# Designing a minibinder for a GDSL-type esterase/lipase

The binder covers an edge of the target made of a β-strand, its flanking loops and nearby helices, a largely hydrophobic surface with exposed backbone. The target is a GDSL-type esterase/lipase family protein from Actinomycetes, possibly a single domain of it. All structures and outcomes here are computed, with no binding measurements behind them.

Target: MLAQSGVRWLIVLAGVNDIGTAPATRPAQKRVAEDLIAAYEQIVVRAHAHDIRVYGGTLTPFGGNIPYDDAPGHREGARQTVNDWIRTGGRFDAVIDFDRAARDPAAPRRLLAELDLGDRLHLNPAGHRALADAVPAGLLTA

Starting binder: MSKIIRLKDQAELAFKIFDILEEQFGGKIKVLVIFPSDPDYLFVFIATSKGLRRYRVPNDRPEEIVEEVRRD

Computed backbone of the complex, before any changes:
Amino acid sequence: MLAQSGVRWLIVLAGVNDIGTAPATRPAQKRVAEDLIAAYEQIVVRAHAHDIRVYGGTLTPFGGNIPYDDAPGHREGARQTVNDWIRTGGRFDAVIDFDRAARDPAAPRRLLAELDLGDRLHLNPAGHRALADAVPAGLLTA
Amino acid sequence: MSKIIRLKDQAELAFKIFDILEEQFGGKIKVLVIFPSDPDYLFVFIATSKGLRRYRVPNDRPEEIVEEVRRD
């Protein structure tokens, strides 16, 4: 374990904007997913080099958001590819399933309506609390 | 509307905050950095002698964390 009060944590909850701002084409979104995964791996390597525990958060949905939700679904495909990697890739010290915490279980490409700021992408204060509550308490202790 | 920040930029902010806190407080502070979806701010959680404290730090001025911690 760590020797002193130097235990540090990083929670990564980012990547939706990389997907949402890249072109809504199959090749572009395949590249974005690959680039995100490579960037997450670099973040883990760098964090571990500094004795930082790093926890990966799954990306929350944006179904129905304009302009992120493209009609062919290439951006949703990238989100699912990245989330599959976060959940199963084994590189993060733990996974926090923010996607599950924020999504509508009856329509998992959509945010729960009560957590939605109103644009089907950003969270309101209740949504931020739901993400905070999704963090297992044991991950933030020494 | 919302400022758009990419994963790599957020990661650099987080590591910069870790470096700033290490320099200023000598590693005596346990640090947690969370990337909320707020377009202008980063939340930083720090375990201090007063317990776990939450700080809100502008994305473009991460060094303000030092003054926030000292004030607290």
């Amino acid at each position: 374990m760590l020797a002193q009060s130097g235990v540090r944590w990083l929670i990564v909850l980012a990547g939706v904007n990389d997907i949402g701002t890249a072109p809504a084409t199959r090749p572009a979104q395949k590249r974005v997913a690959e680039d995100l995964i490579a960037a997450y791996e670099q973040i883990v390597v760098r964090a571990h080099a500094h004795d930082i525990r790093v926890y990966g958060g799954t990306l929350t949905p944006f179904g129905g958001n304009i302009p992120y939700d493209d009609a062919p679904g290439h951006r949703e495909g990238a989100r699912q590819t990245v989330n599959d990697w976060i959940r199963t890739g084994g590189r993060f010290d733990a996974v926090i399933d923010f996607d599950r915490a924020a999504r509508d279980p009856a329509a998992p490409r959509r945010l729960l309506a009560e957590l939605d700021l109103g644009d089907r992408l950003h969270l309101n204060p209740a949504g931020h609390r739901a993400l905070a509550d999704a963090v297992p308490a044991g991950l933030l202790t020494a | 509307m919302s400022k758009i920040i990419r994963l790599k930029d957020q990661a650099e902010l987080a590591f910069k905050i870790f470096d700033i806190l290490e320099e200023q407080f000598g590693g005596k502070i346990k640090v947690l950095v969370i990337f909320p979806s707020d377009p202008d701010y980063l939340f930083v959680f720090i375990a201090t002698s007063k317990g776990l404290r939450r700080y809100r730090v502008p994305n473009d001025r991460p060094e303000e964390i030092v003054e926030e911690v000292r004030r607290d």

The 72-residue binder lays its first strand alongside target residues W9 to I11, while its first helix covers target I43, R46 and I52. Each round changes one binder residue and is compared with the baseline, the best design so far.

## Round 1: V31A

Is V31A harmful or helpful?

Result: Very harmful, by prediction. In the first strand, V31 hydrogen-bonds backbone to backbone with target W9. With alanine, no reliable complex emerges. Alanine has the same backbone groups, so the likely cause is weaker strand preference or lost side-chain support.

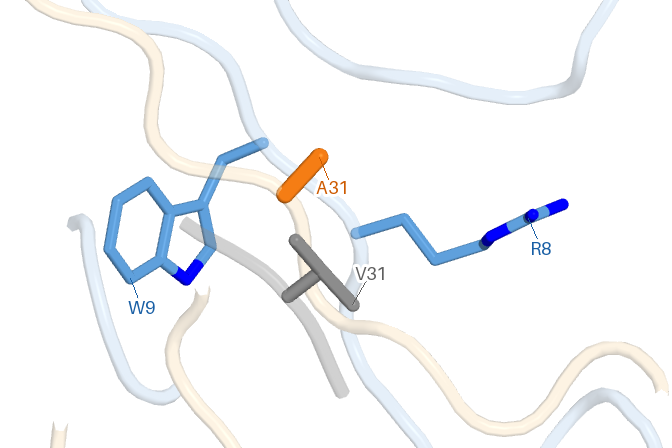
V31A near target R8 and W9; close-ups show the old side chain gray, the new one orange and target residues blue. Here and below, any dashes link polar atoms that lie close in one sampled model; the text goes by what most predictions agree on, which may be fewer bonds.

## Round 2: F35M

Quick check on F35M: gain, loss or wash?

Result: A predicted gain, and F35M joins the baseline. F35, in the first strand, rests against target L10, V12 and L13. Methionine contacts L10, V12 and A14 and adds backbone bonds with I11, L13 and A14. Binder V31 also bonds to target V7, though binder I5 loses its bond to N17. The flexible side chain probably lets the strands pair more closely.

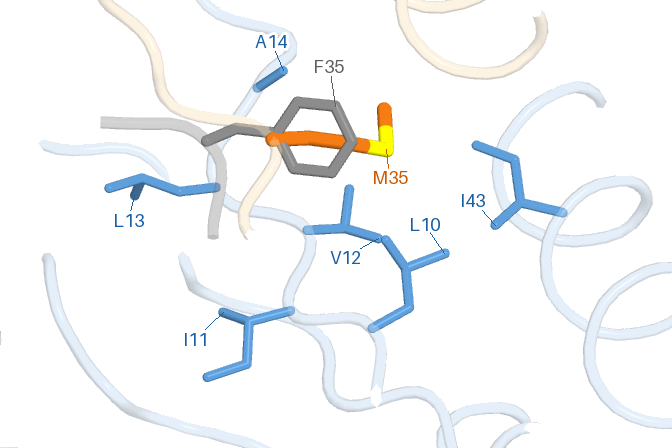
F35M with target L10 through A14 and I43.

## Round 3: S37D

Would S37D hurt the binder's grip?

Result: Yes, predicted binding weakens. The backbone of loop residue S37 bonds to target N17, whereas aspartate finds no lasting partner. Binder M35 also loses its side-chain contact with target A14, and binder K30 with V7, suggesting a looser strand.

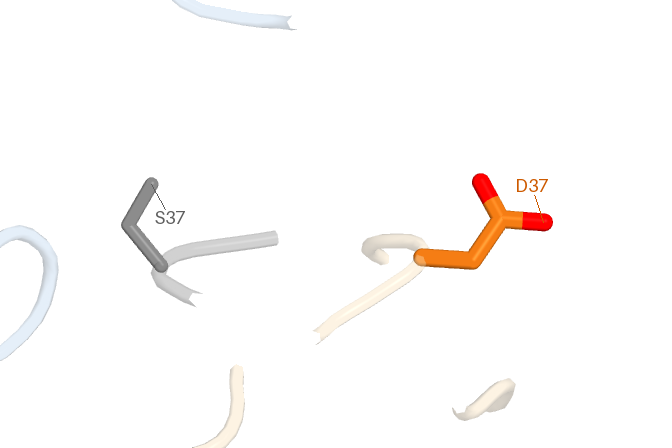
S37D, with the old binder overlaid on the new pose and no target residue close enough to draw.

## Round 4: V33P

Does the V33P variant hold on as well as the baseline?

Result: No, it is predicted to hold far less well. Mid-strand V33 makes backbone bonds with target W9 and I11 and touches L10. Proline keeps only the L10 contact, and binder V31 loses its backbone bonds too. Proline has no amide hydrogen to donate, which probably unzips the pairing.

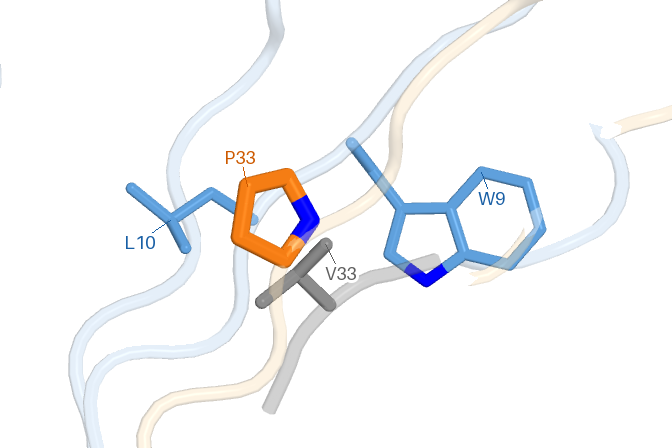
V33P beside target W9 and L10.

## Round 5: F18Y

Can you tell whether F18Y damages the interface?

Result: Yes, predicted binding suffers badly. From the first helix, F18 nestles against target R8, L10 and I52. Tyrosine keeps I52 and bonds to the W9 backbone, but the binder moves and its strand loses contact with target V7. The added hydroxyl seems to fit poorly in this greasy spot.

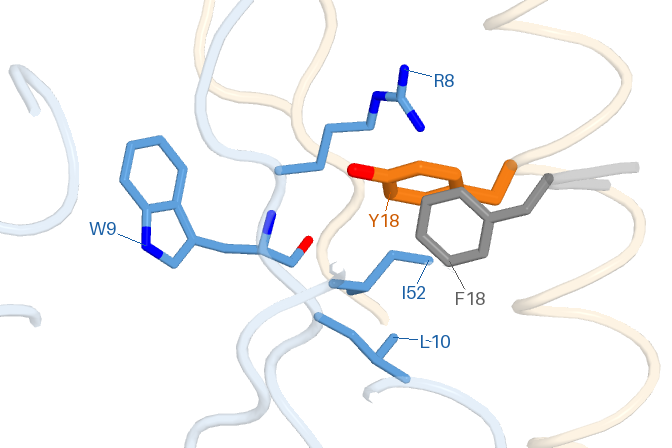
F18Y among target R8, W9, L10 and I52.

## Round 6: K30D

Is K30D helpful or harmful?

Result: Helpful, by prediction, so the baseline becomes F35M+K30D. K30, early in the first strand, lies against target V7 and W9. Aspartate keeps those contacts and hydrogen-bonds to the backbone of G6 and V7, plausibly securing that target loop.

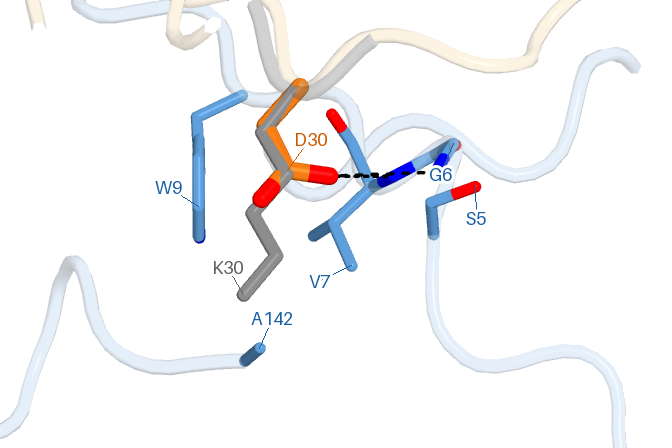
K30D with target S5, G6, V7, W9 and A142.

## Round 7: G27D

Is G27D a gain, a loss or a wash?

Result: A predicted wash, so glycine stays. This loop residue only grazes target S5 and G6, and aspartate merely brushes G6. The position appears peripheral.

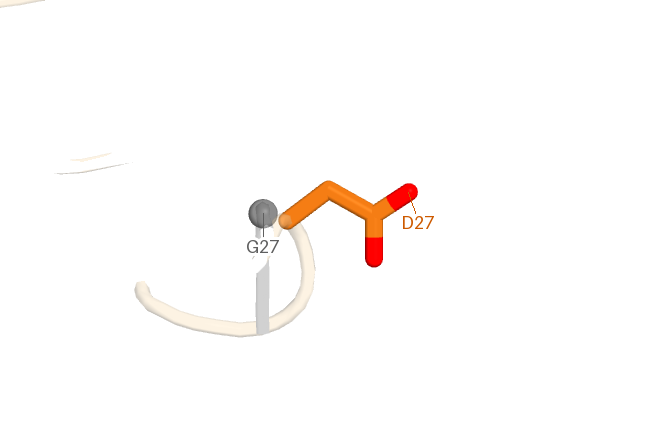
G27D, with no target residue near enough to show.

## Round 8: S37D

Would S37D hurt the grip of F35M+K30D?

Result: Yes, predicted binding weakens. Where serine bonds only to target N17, aspartate now reaches L13 through N17 with a web of hydrogen bonds. Yet binder M35 loses its backbone bond with target A14. Both S37D rounds disturb that residue pair, which may outweigh the new contacts.

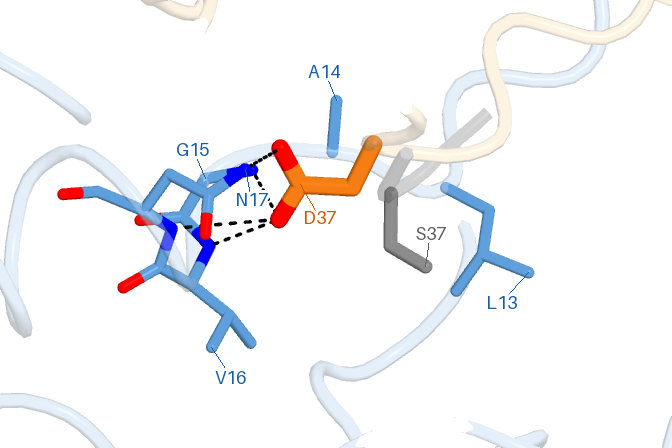
S37D alongside target L13 through N17.

## Round 9: R6S

Does the R6S variant hold on as well as before?

Result: Yes, about as well in the model, and the baseline stands. R6, in the loop before the first helix, leans on target D18, which serine hardly reaches. Despite the opposite charges, that contact seems to contribute little.

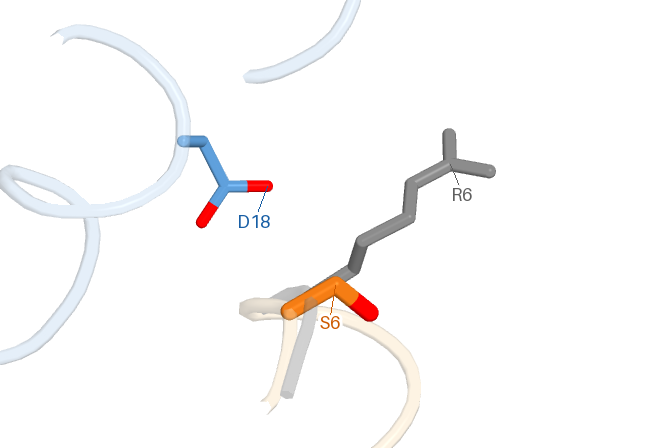
R6S next to target D18.

## Round 10: D30H

Does D30H damage the interface?

Result: No, predicted binding holds, and aspartate is retained. Histidine gives up the hydrogen bond to target G6 but keeps the one to V7, while touching G6, V7, W9 and A142. This suggests that bonding to the loop matters more than negative charge.

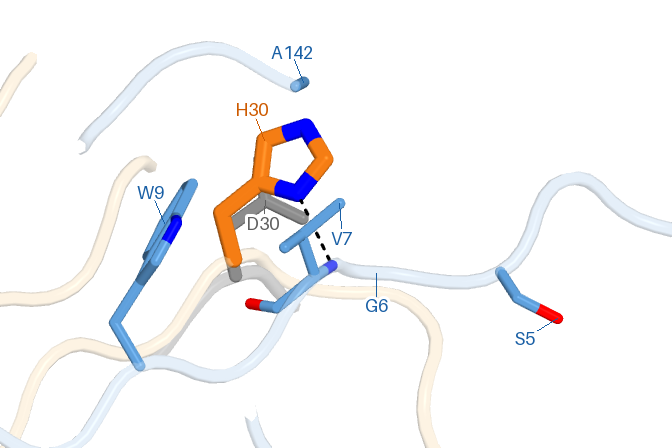
D30H with target S5, G6, V7, W9 and A142.

## Round 11: M35E

Is M35E harmful or helpful?

Result: Very harmful, according to the model. Glutamate gives up methionine's contacts along target L10 to A14 and bonds to N17 instead. The binder repositions, and its D30 loses hold of the target loop. A charge is probably costly on this hydrophobic patch.

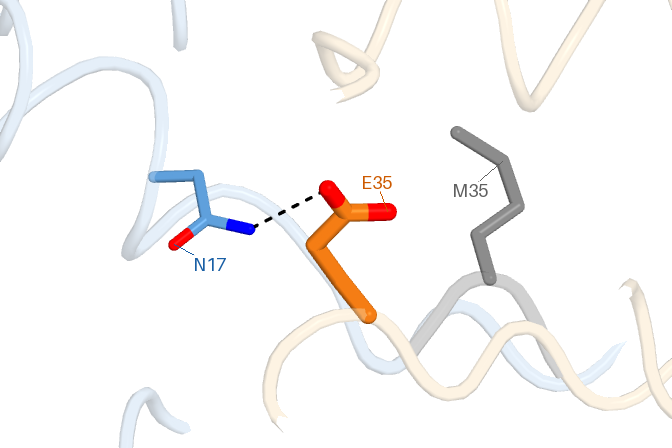
M35E near target N17, with the old binder overlaid on the new pose.

## Round 12: M35P

What about M35P: gain, loss or wash?

Result: A large predicted loss. Methionine's hydrophobic contacts and backbone bonds vanish, leaving proline just skimming target L13. Binder S37 also lets go of target N17. As at position 33, proline seems incompatible with strand pairing.

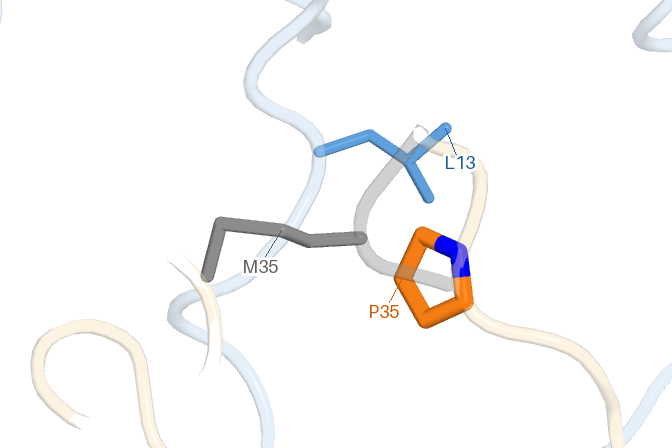
M35P near target L13, with the old binder superimposed on the new pose.

## Round 13: L7V

Would L7V hurt the binder's grip?

Result: No, predicted binding holds steady, and leucine stays. At the start of the first helix, L7 contacts target A14, L36, Y40 and I43. Valine trades I43 for D18 and keeps the rest, including the backbone bond to D18. A smaller hydrophobic residue apparently suffices.

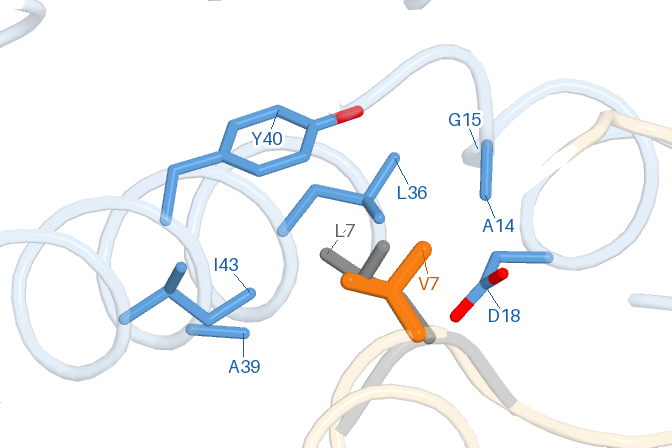
L7V among target A14, D18, L36, Y40 and I43.

## Round 14: M35W

Does the M35W variant hold on as well as the baseline?

Result: No, its predicted hold is far weaker. Tryptophan touches target L13 and A14 but lacks methionine's backbone bonds and its contacts with L10 and V12. Binder S37 loses target N17 as well. The bulky ring probably props the strands apart.

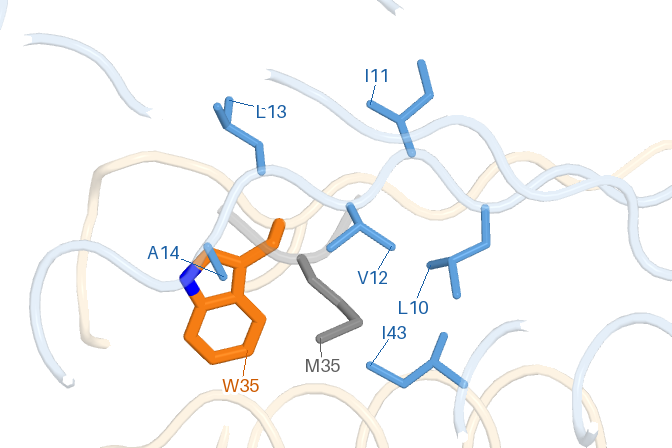
M35W with target L10 through A14 and I43.

## Round 15: A47R

Can you tell whether A47R damages the interface?

Result: It likely does not; predicted binding is about level, and alanine stays. In the binder's second strand, A47 has no consistent target partner. Arginine reaches toward target W9 and L140, apparently too lightly to matter.

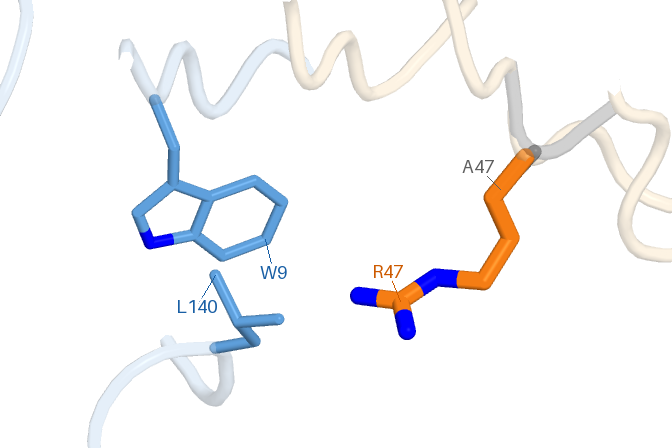
A47R near target W9 and L140.

## Round 16: Q10L

Is Q10L helpful or harmful?

Result: Very harmful, by prediction. In the first helix, Q10 only brushes target A14, and leucine brushes L13 and A14. Nevertheless the binder settles differently, with D30 and V31 losing their bonds to the target's G6–V7 loop. The local contacts do not explain why.

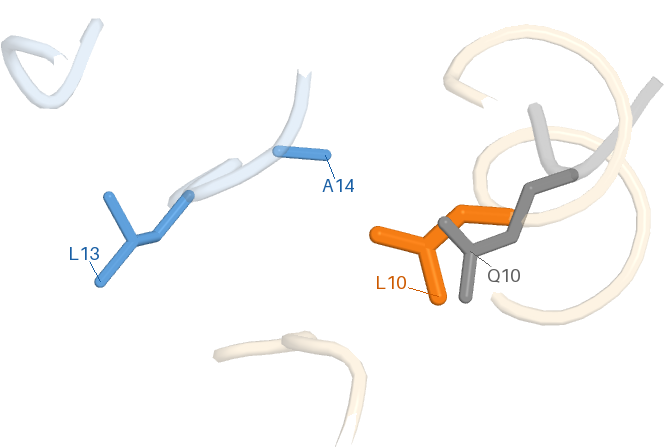
Q10L beside target L13 and A14.

## Round 17: D30Y

Quick check on D30Y: gain, loss or wash?

Result: A large predicted loss. Aspartate's bonds to target G6 and V7 disappear. Tyrosine lies against R8 and takes over the W9 backbone pairing from binder V31, suggesting that the strand slips out of register. Its ring may be too large for a site that accepts histidine.

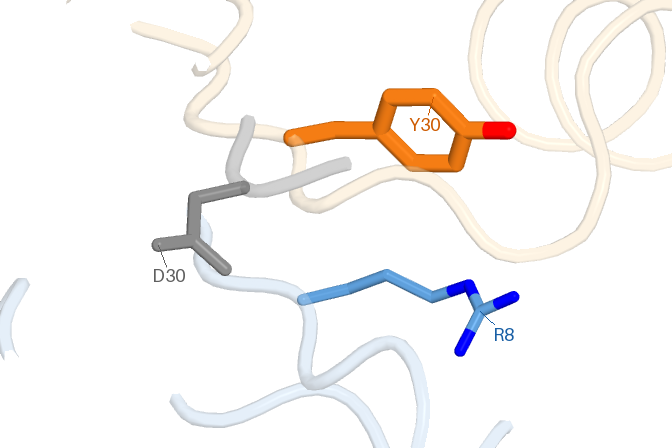
D30Y near target R8, with the old binder overlaid on the new pose.

## The final design: F35M+K30D

The best design carries F35M+K30D. It is predicted to bind far better than the starting design, with a confidently modelled interface.

Final binder: MSKIIRLKDQAELAFKIFDILEEQFGGKIDVLVIMPSDPDYLFVFIATSKGLRRYRVPNDRPEEIVEEVRRD

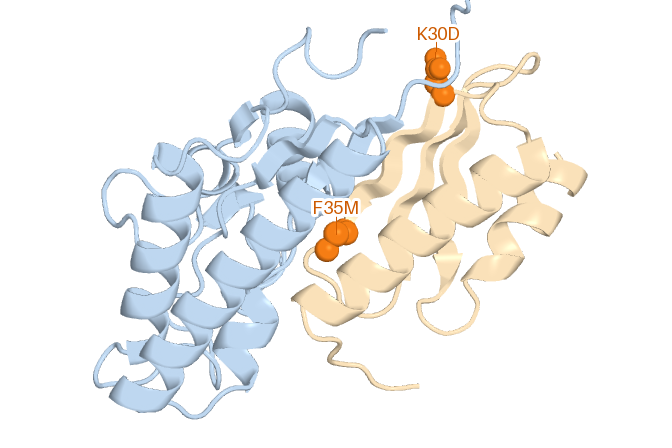
The final complex, with the target pale blue, the binder pale orange and the changed side chains as orange spheres.

## What this target wants

The predictions favor continuous backbone pairing with target V7 to A14. Binder positions 31 and 33 suit strand-forming valine, while L32 and I34 cover target I11. Position 35 does best with flexible, hydrophobic methionine, position 30 with aspartate or histidine bonding to the target loop, and position 37 with serine.

The helix supplies the other contact surface: leucine or valine at position 7, and phenylalanine at 15 and 18 against hydrophobic target residues. Binder E12 and E22 form salt bridges with target R46 and R8. Those glutamates and F15 were never varied, so their value is inferred from contacts alone. Binder positions 6, 27 and 47 tolerate the changes tried.

In the binder, the predictions argue against proline in the pairing strand, alanine at 31, glutamate or tryptophan at 35, tyrosine at 18 or 30, aspartate at 37 and leucine at 10. Extra contacts appear to help only when the strand pairing stays intact.